# A two-helix minibinder against MraZ

The starting design was a 63-residue minibinder that laid two helices against the transcriptional regulator MraZ from Chloroflexota. Every structure and every change in binding described here came from computation, not experiment.

Target: MFIGTFEHNIDEKSRITLPVKFREQLSDGAYIIGGFDRNLIILPSAKFDALAKKVNALSLGDPEARDLQRRIFEHASEVEFDKSGRFILPPTLRKLAHLDNEVTVVGTGEKIEIWSPSLLAEKDARFDEPNAAAELASKYDLSF

Starting design: SSESEEEEEAMQRLIKRLLKSLQKEIENGEGISEEERAFLYWIMEFLLEFFEQFVERLEEESS

Predicted structure:
């Protein structure tokens, strides 16, 4: 269970650490992928494997599923922590999330998100407008 | 544009089918653990968030 918000820096070799409480939950491996917004998502390997299996099975034979599958898998990278508890952010993922020297690390339960601090602040301003997700789900008949 | 509308409708249909399939697993799954149920809901939220960003991207391209 990943909980809390933490500020970290990316070093000169594109390395970053996570809070100790998050790293302890990733001892069996982790993957980092492009997020839904201009962010990144880190999942434990078991969760990533289950997500991949479910998405692949549900998308069987559907040409429109290529964009969904590409979002998840095209830039996926294994997270390998060094002895100091840091891992390398691949350049492609760093560009996708507009990451400079500072990152905000957010635990959201089952996943870790990595954000540019300024982009997260922009997103938080939109979260002060309740119903944005509900409005989309209602408009497209996607409520559950 | 009509091309953007076709892409949006195709993705909406895909997402709707996937959400319904996942909801059916939650409702009809005997022996499904609370952890499995929570993860299926997480996948449903994942798909909805993906669709939101997909629509935003299409709107940016057509403006």
């Amino acid at each position: 269970m990943f909980i809390g918000t933490f500020e970290h820096n990316i070093d000169e070799k594109s390395r970053i650490t996570l809070p100790v409480k998050f790293r302890e939950q990733l001892s069996d491996g982790a993957y980092i992928i492009g997020g839904f917004d201009r962010n990144l998502i880190i999942l434990p390997s078991a969760k990533f494997d289950a997500l991949a299996k479910k998405v692949n099975a549900l998308s069987l034979g559907d040409p429109e599923a290529r964009d969904l599958q590409r979002r998840i898998f095209e830039h996926a990278s294994e997270v390998e922590f060094d002895k100091s508890g840091r891992f390398i952010l691949p350049p492609t993922l760093r560009k996708l999330a507009h990451l400079d020297n500072e990152v905000t690390v957010v635990g959201t339960g089952e996943k870790i998100e990595i954000w540019s601090p300024s982009l997260l602040a922009e997103k938080d301003a939109r979260f002060d407008e309740p119903n944005a997700a509900a409005e989309l789900a209602s408009k497209y008949d996607l409520s559950f | 544009s009509s091309e953007s509308e076709e892409e949006e409708e195709a993705m909406q249909r895909l997402i709707k089918r996937l959400l319904k399939s996942l909801q059916k697993e939650i409702e009809n799954g005997e022996g499904i653990s609370e952890e499995e149920r929570a993860f299926l809901y997480w996948i449903m939220e994942f798909l909805l968030e993906f669709f939101e960003q997909f629509v935003e991207r299409l709107e940016e391209e057509s403006s």

Helix 1 ran past the target's L58, E64 and A65, forming salt bridges with K54, D62 and D141. Helix 2 set W42, F46 and F50 against a largely hydrophobic surface that included the target's F36, L43, L51 and L68. Both helices also met the target's C-terminal tail, around Y140, L142 and F144. Each variant was built on the best design so far, the reference, and compared with it.

## Charged side chains on both helices

The first variant, R17L with E52L, was predicted to lower affinity. R17 had formed a salt bridge with the target's D62, and E52 had rested against its L136. Leucine cannot pair with aspartate, a plausible cost, but the variant could not be placed reliably and neither edit was tested alone.

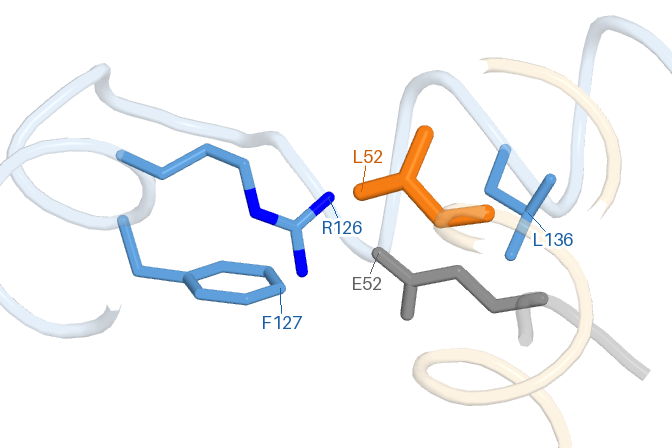
E52L near the target's R126, F127 and L136, with the old side chain gray, the new one orange and target residues blue. Only one of the repeated predictions is pictured each time, with dashes for its possible hydrogen bonds; some don't hold up in repeat predictions, and the text doesn't count them.

With E25D, the target was predicted to be held about as tightly, so the reference stayed. The shorter acid still formed the salt bridge with the target's K54, suggesting some tolerance in reach. Elsewhere, the binder's Y41 lost touch with the target's F144.

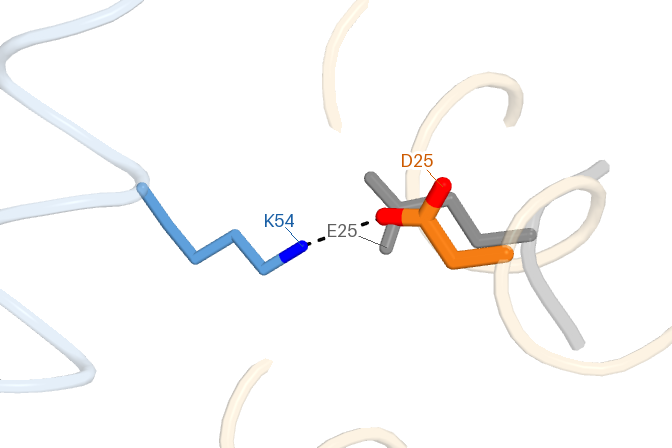
E25D beside the target's K54.

## The middle of helix 2

For F46L, we expected weaker binding than the reference's. F46 had sat among the target's F36, L51 and I72, and the variant found no dependable binding position. Leucine is also hydrophobic, but probably fills this space less well than a flat aromatic ring.

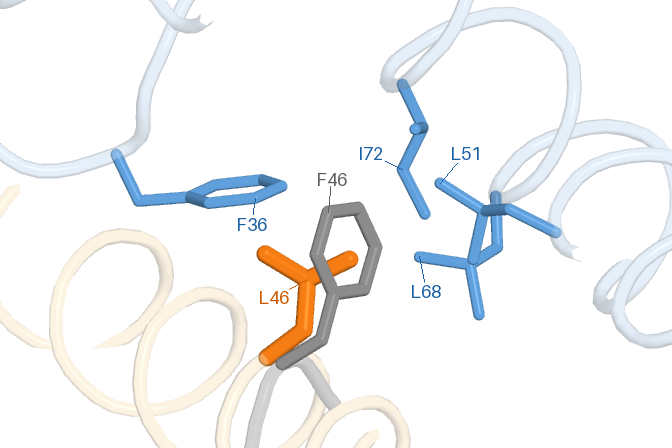
F46L among the target's F36, L51, L68 and I72.

E45V was computed to be affinity-lowering. The glutamate had lain against the target's F144, and where the valine would sit remained uncertain. Valine is shorter and, being branched at its beta carbon, less suited to a helix; either property might have mattered.

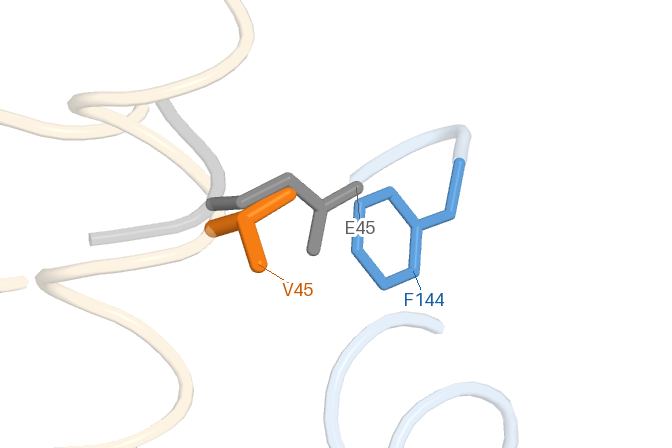
E45V beside the target's F144.

Had W42R been adopted, the predicted hold on the target would have been weaker. The tryptophan had touched the target's L43, L51 and K111. No convincing complex emerged with arginine, which presumably put an unwelcome positive charge beside two leucines and a lysine.

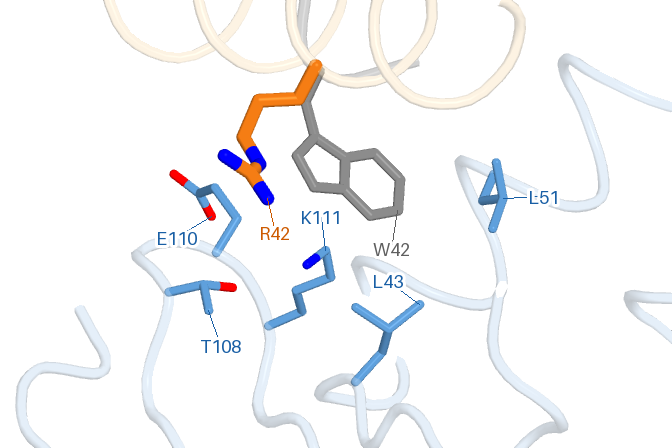
W42R laid onto the earlier design's pose, with the target's L43, L51, T108, E110 and K111.

## Helix 1 and sites at the rim

For L14S with L40F, we expected binding to fall below the reference's, and the binder's placement became doubtful. L14 had leaned on the target's E64 and A65, while L40 only grazed its K54. Serine may have offered too little hydrophobic surface, though the bulkier phenylalanine could also have been responsible.

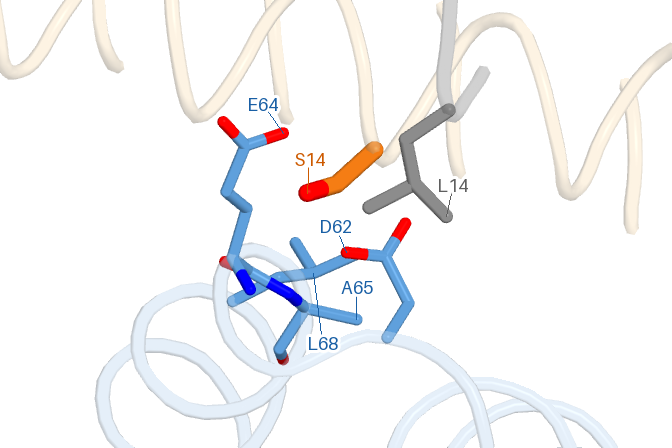
L14S near the target's D62, E64, A65 and L68.

Q23I with F54R was predicted to reduce affinity. Both original residues were marginal, Q23 brushing the target's F144 and F54 its D67. Such faint contacts did not explain the result, and the variant gave no trustworthy arrangement to inspect.

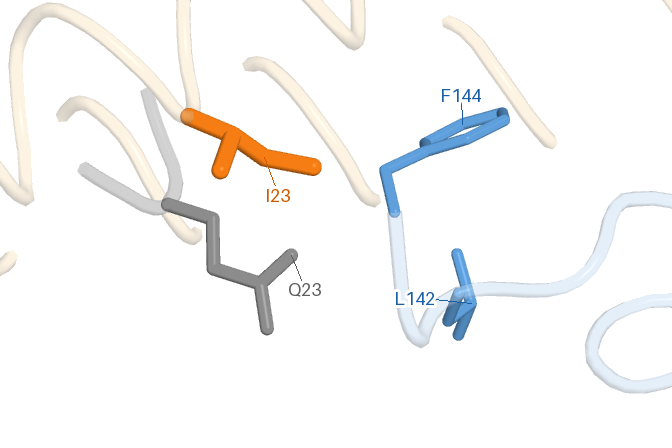
Q23I near the target's L142 and F144.

With M11H, the modelled grip on the target loosened. Methionine had lain along the target's E64, whereas histidine could not be positioned with confidence. A rigid, polar ring may follow that surface less readily than a flexible chain.

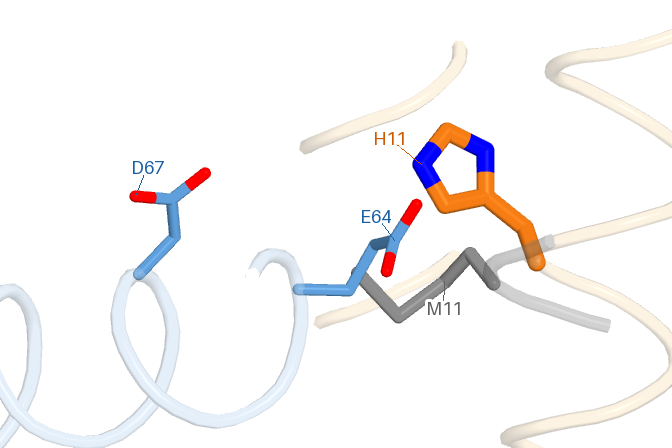
M11H near the target's E64 and D67.

## The far end of helix 2

For Q53S, we expected stronger binding, and this variant became the reference. Glutamine had hydrogen-bonded to the backbone of the target's F36 and D37. Serine kept the bond to F36 and still nestled against that residue, while the binder's F51 gained contact with the target's L136. Since a hydrogen bond was given up, the benefit may have come from fit: a small polar group can reach the loop with less crowding and less flexibility to lose.

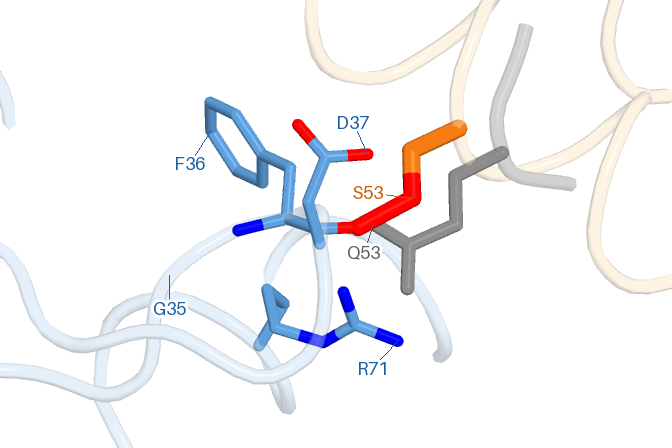
Q53S with the target's G35, F36, D37 and R71.

V55F, made on this new reference, was computed to lower affinity. Valine had rested against the target's Y140, and the variant had no well-defined bound position. A phenyl ring was probably too large for that spot.

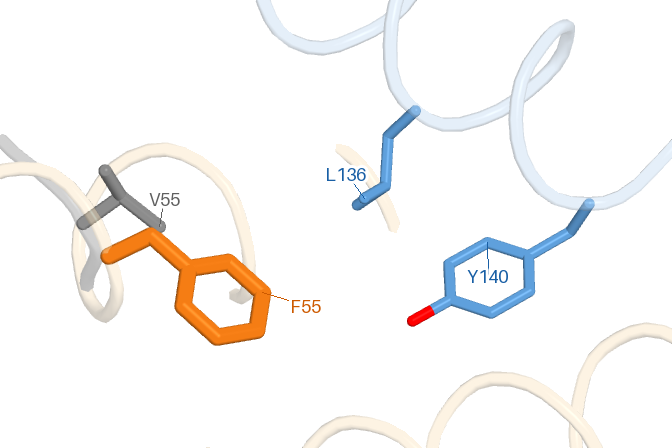
V55F near the target's L136 and Y140.

## Facing the target's tail and D62 loop

Had L14I and F51L been adopted, the predicted hold would have been about the same; they were not kept. I14 retained the target's E64 and A65 but lost D62, and L51 retained its Y140 but lost L136 and L142. Helix 1 also shed contacts with the tail, perhaps offset by the binder's M11 and F50 reaching the target's L68 and I72, respectively.

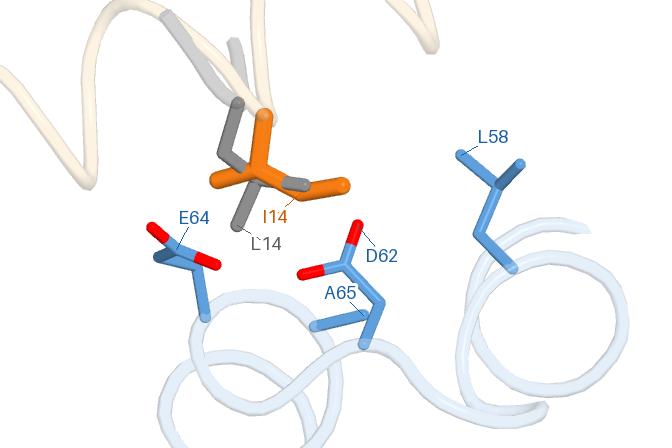
L14I near the target's L58, D62, E64 and A65.

For E8Q, we expected binding on par with the reference, which stayed. E8 had touched and hydrogen-bonded to the target's Y140, whereas glutamine made no lasting contact. That bond seemed dispensable, though new contacts from the binder's L48 to the target's A133 and L136 may have compensated.

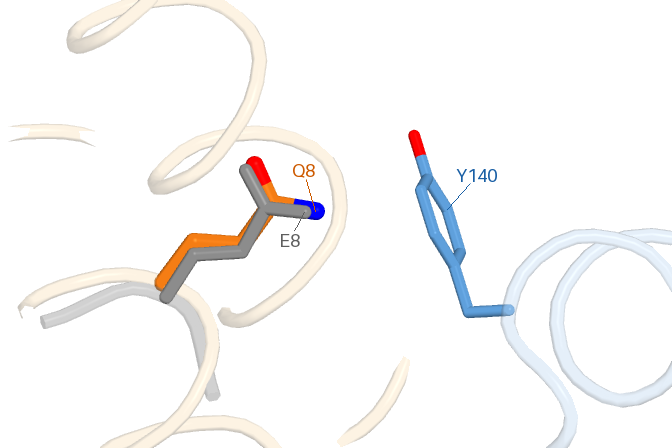
E8Q beside the target's Y140.

Y41L was predicted to lower affinity sharply, leaving no credible bound arrangement. Tyrosine had lain against the target's F144, an aromatic pairing that leucine cannot reproduce. Yet that contact had also vanished with E25D and E8Q at no evident cost, so it could not by itself explain so large a drop.

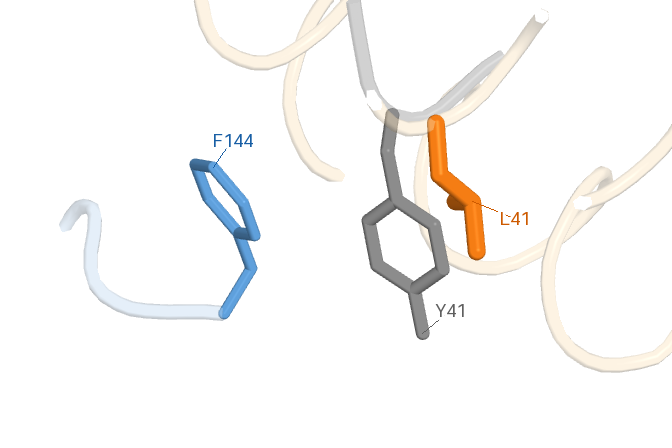
Y41L laid onto the earlier design's pose, beside the target's F144.

With R17H and F51I, the target was predicted to be held more weakly, and the new contacts could not be resolved. R17 had paired with the target's D62 and hydrogen-bonded to its L58 backbone; F51 had touched its L136, Y140 and L142. Histidine is shorter than arginine and mostly neutral, and isoleucine lacks the ring. Leucine had been tolerated at binder position 51, which cast some suspicion on R17H without isolating it.

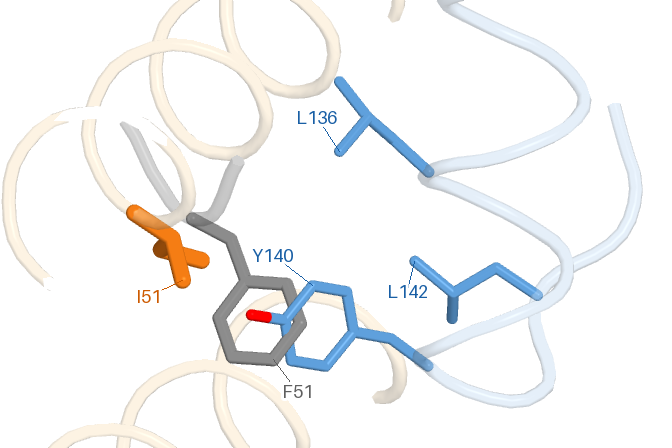
F51I near the target's L136, Y140 and L142.

For R17K with E49Q, we expected binding to match the reference's, and neither edit was kept. Lysine preserved the salt bridge with the target's D62, though not the bond to its L58 backbone, and Q49 touched the target's F36 as E49 had. All the substitutions at binder position 17 were consistent with a preference for positive charge, but each came with a second edit.

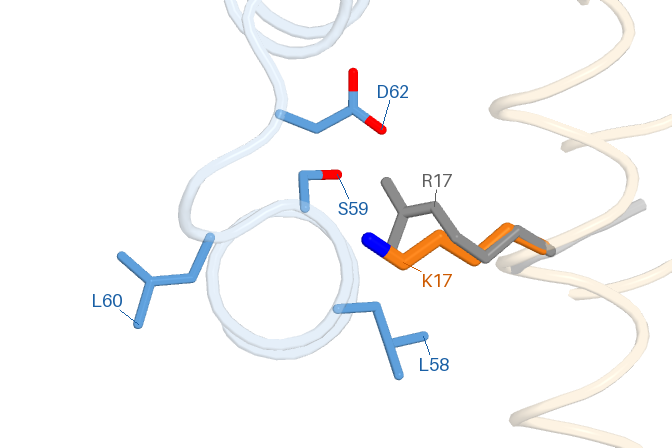
R17K near the target's L58, S59, L60 and D62.

## Along the length of helix 2

S21W with F50W was computed to be affinity-lowering, with no secure placement. S21 had only skimmed the target's L58, while F50 had been surrounded by its F36, D67, L68 and R71. Both edits added bulk, so crowding at either site was plausible.

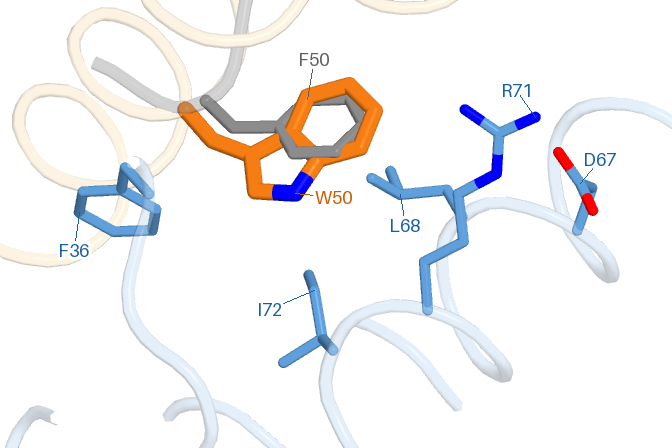
F50W among the target's F36, D67, L68, R71 and I72.

With A10G and F39M, the predicted hold on the target became far tighter, and this variant became the reference. Glycine all but gave up alanine's contact with the target's E64, while methionine lay against its K47 and A50 as phenylalanine had. The binder's L14, W42 and I43 newly reached the target's L68, K47 and A50, respectively, although other contacts went, including W42's with the target's L51. Slimmer side chains may have let the helices settle differently, but neither edit could be credited alone.

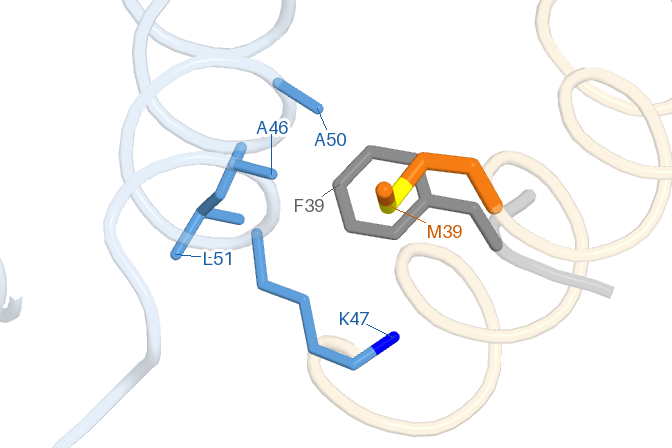
F39M with the target's A46, K47, A50 and L51.

For E52D, we expected binding level with this reference, so it was not carried forward. Aspartate kept the contact with the target's L136, and added a salt bridge to its K139 and a hydrogen bond to its Y140. Meanwhile the binder's E8 lost its own bond to Y140, so the gains may have been cancelled out.

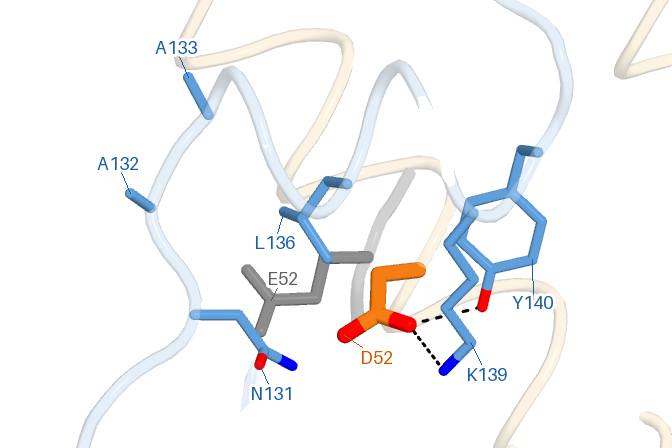
E52D near the target's N131, A132, A133, L136, K139 and Y140.

## The interface as a whole

The best design carried A10G, F39M and Q53S. It was predicted to bind far better than the start, with a confidently modelled interface.

Final design: SSESEEEEEGMQRLIKRLLKSLQKEIENGEGISEEERAMLYWIMEFLLEFFESFVERLEEESS

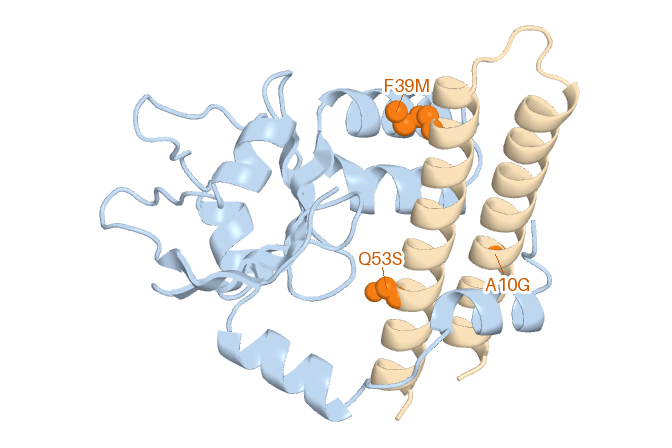
The final complex, with the target pale blue, the binder pale orange and side chains that differ from the start as orange spheres.

The predictions favored an aromatic core on the binder's helix 2: W42 against the target's L43 and K47, F46 against its F36 and L51, Y41 beside its F144 and, less certainly, F50 by its L68 and R71. Around that core they favored modest side chains, with serine at binder position 53 against the target's F36 loop, valine at 55 by its Y140, and glycine at 10 together with methionine at 39.

They also favored keeping the binder's M11 and E45, an aliphatic residue at 14 and, tentatively, a positive charge at 17 facing the target's D62. Either acid served at 25 and 52, and the hydrogen bond from E8 appeared optional. The changes they disfavored most clearly were leucine in place of Y41 or F46, a positive charge at 42 and a bulky ring at 55.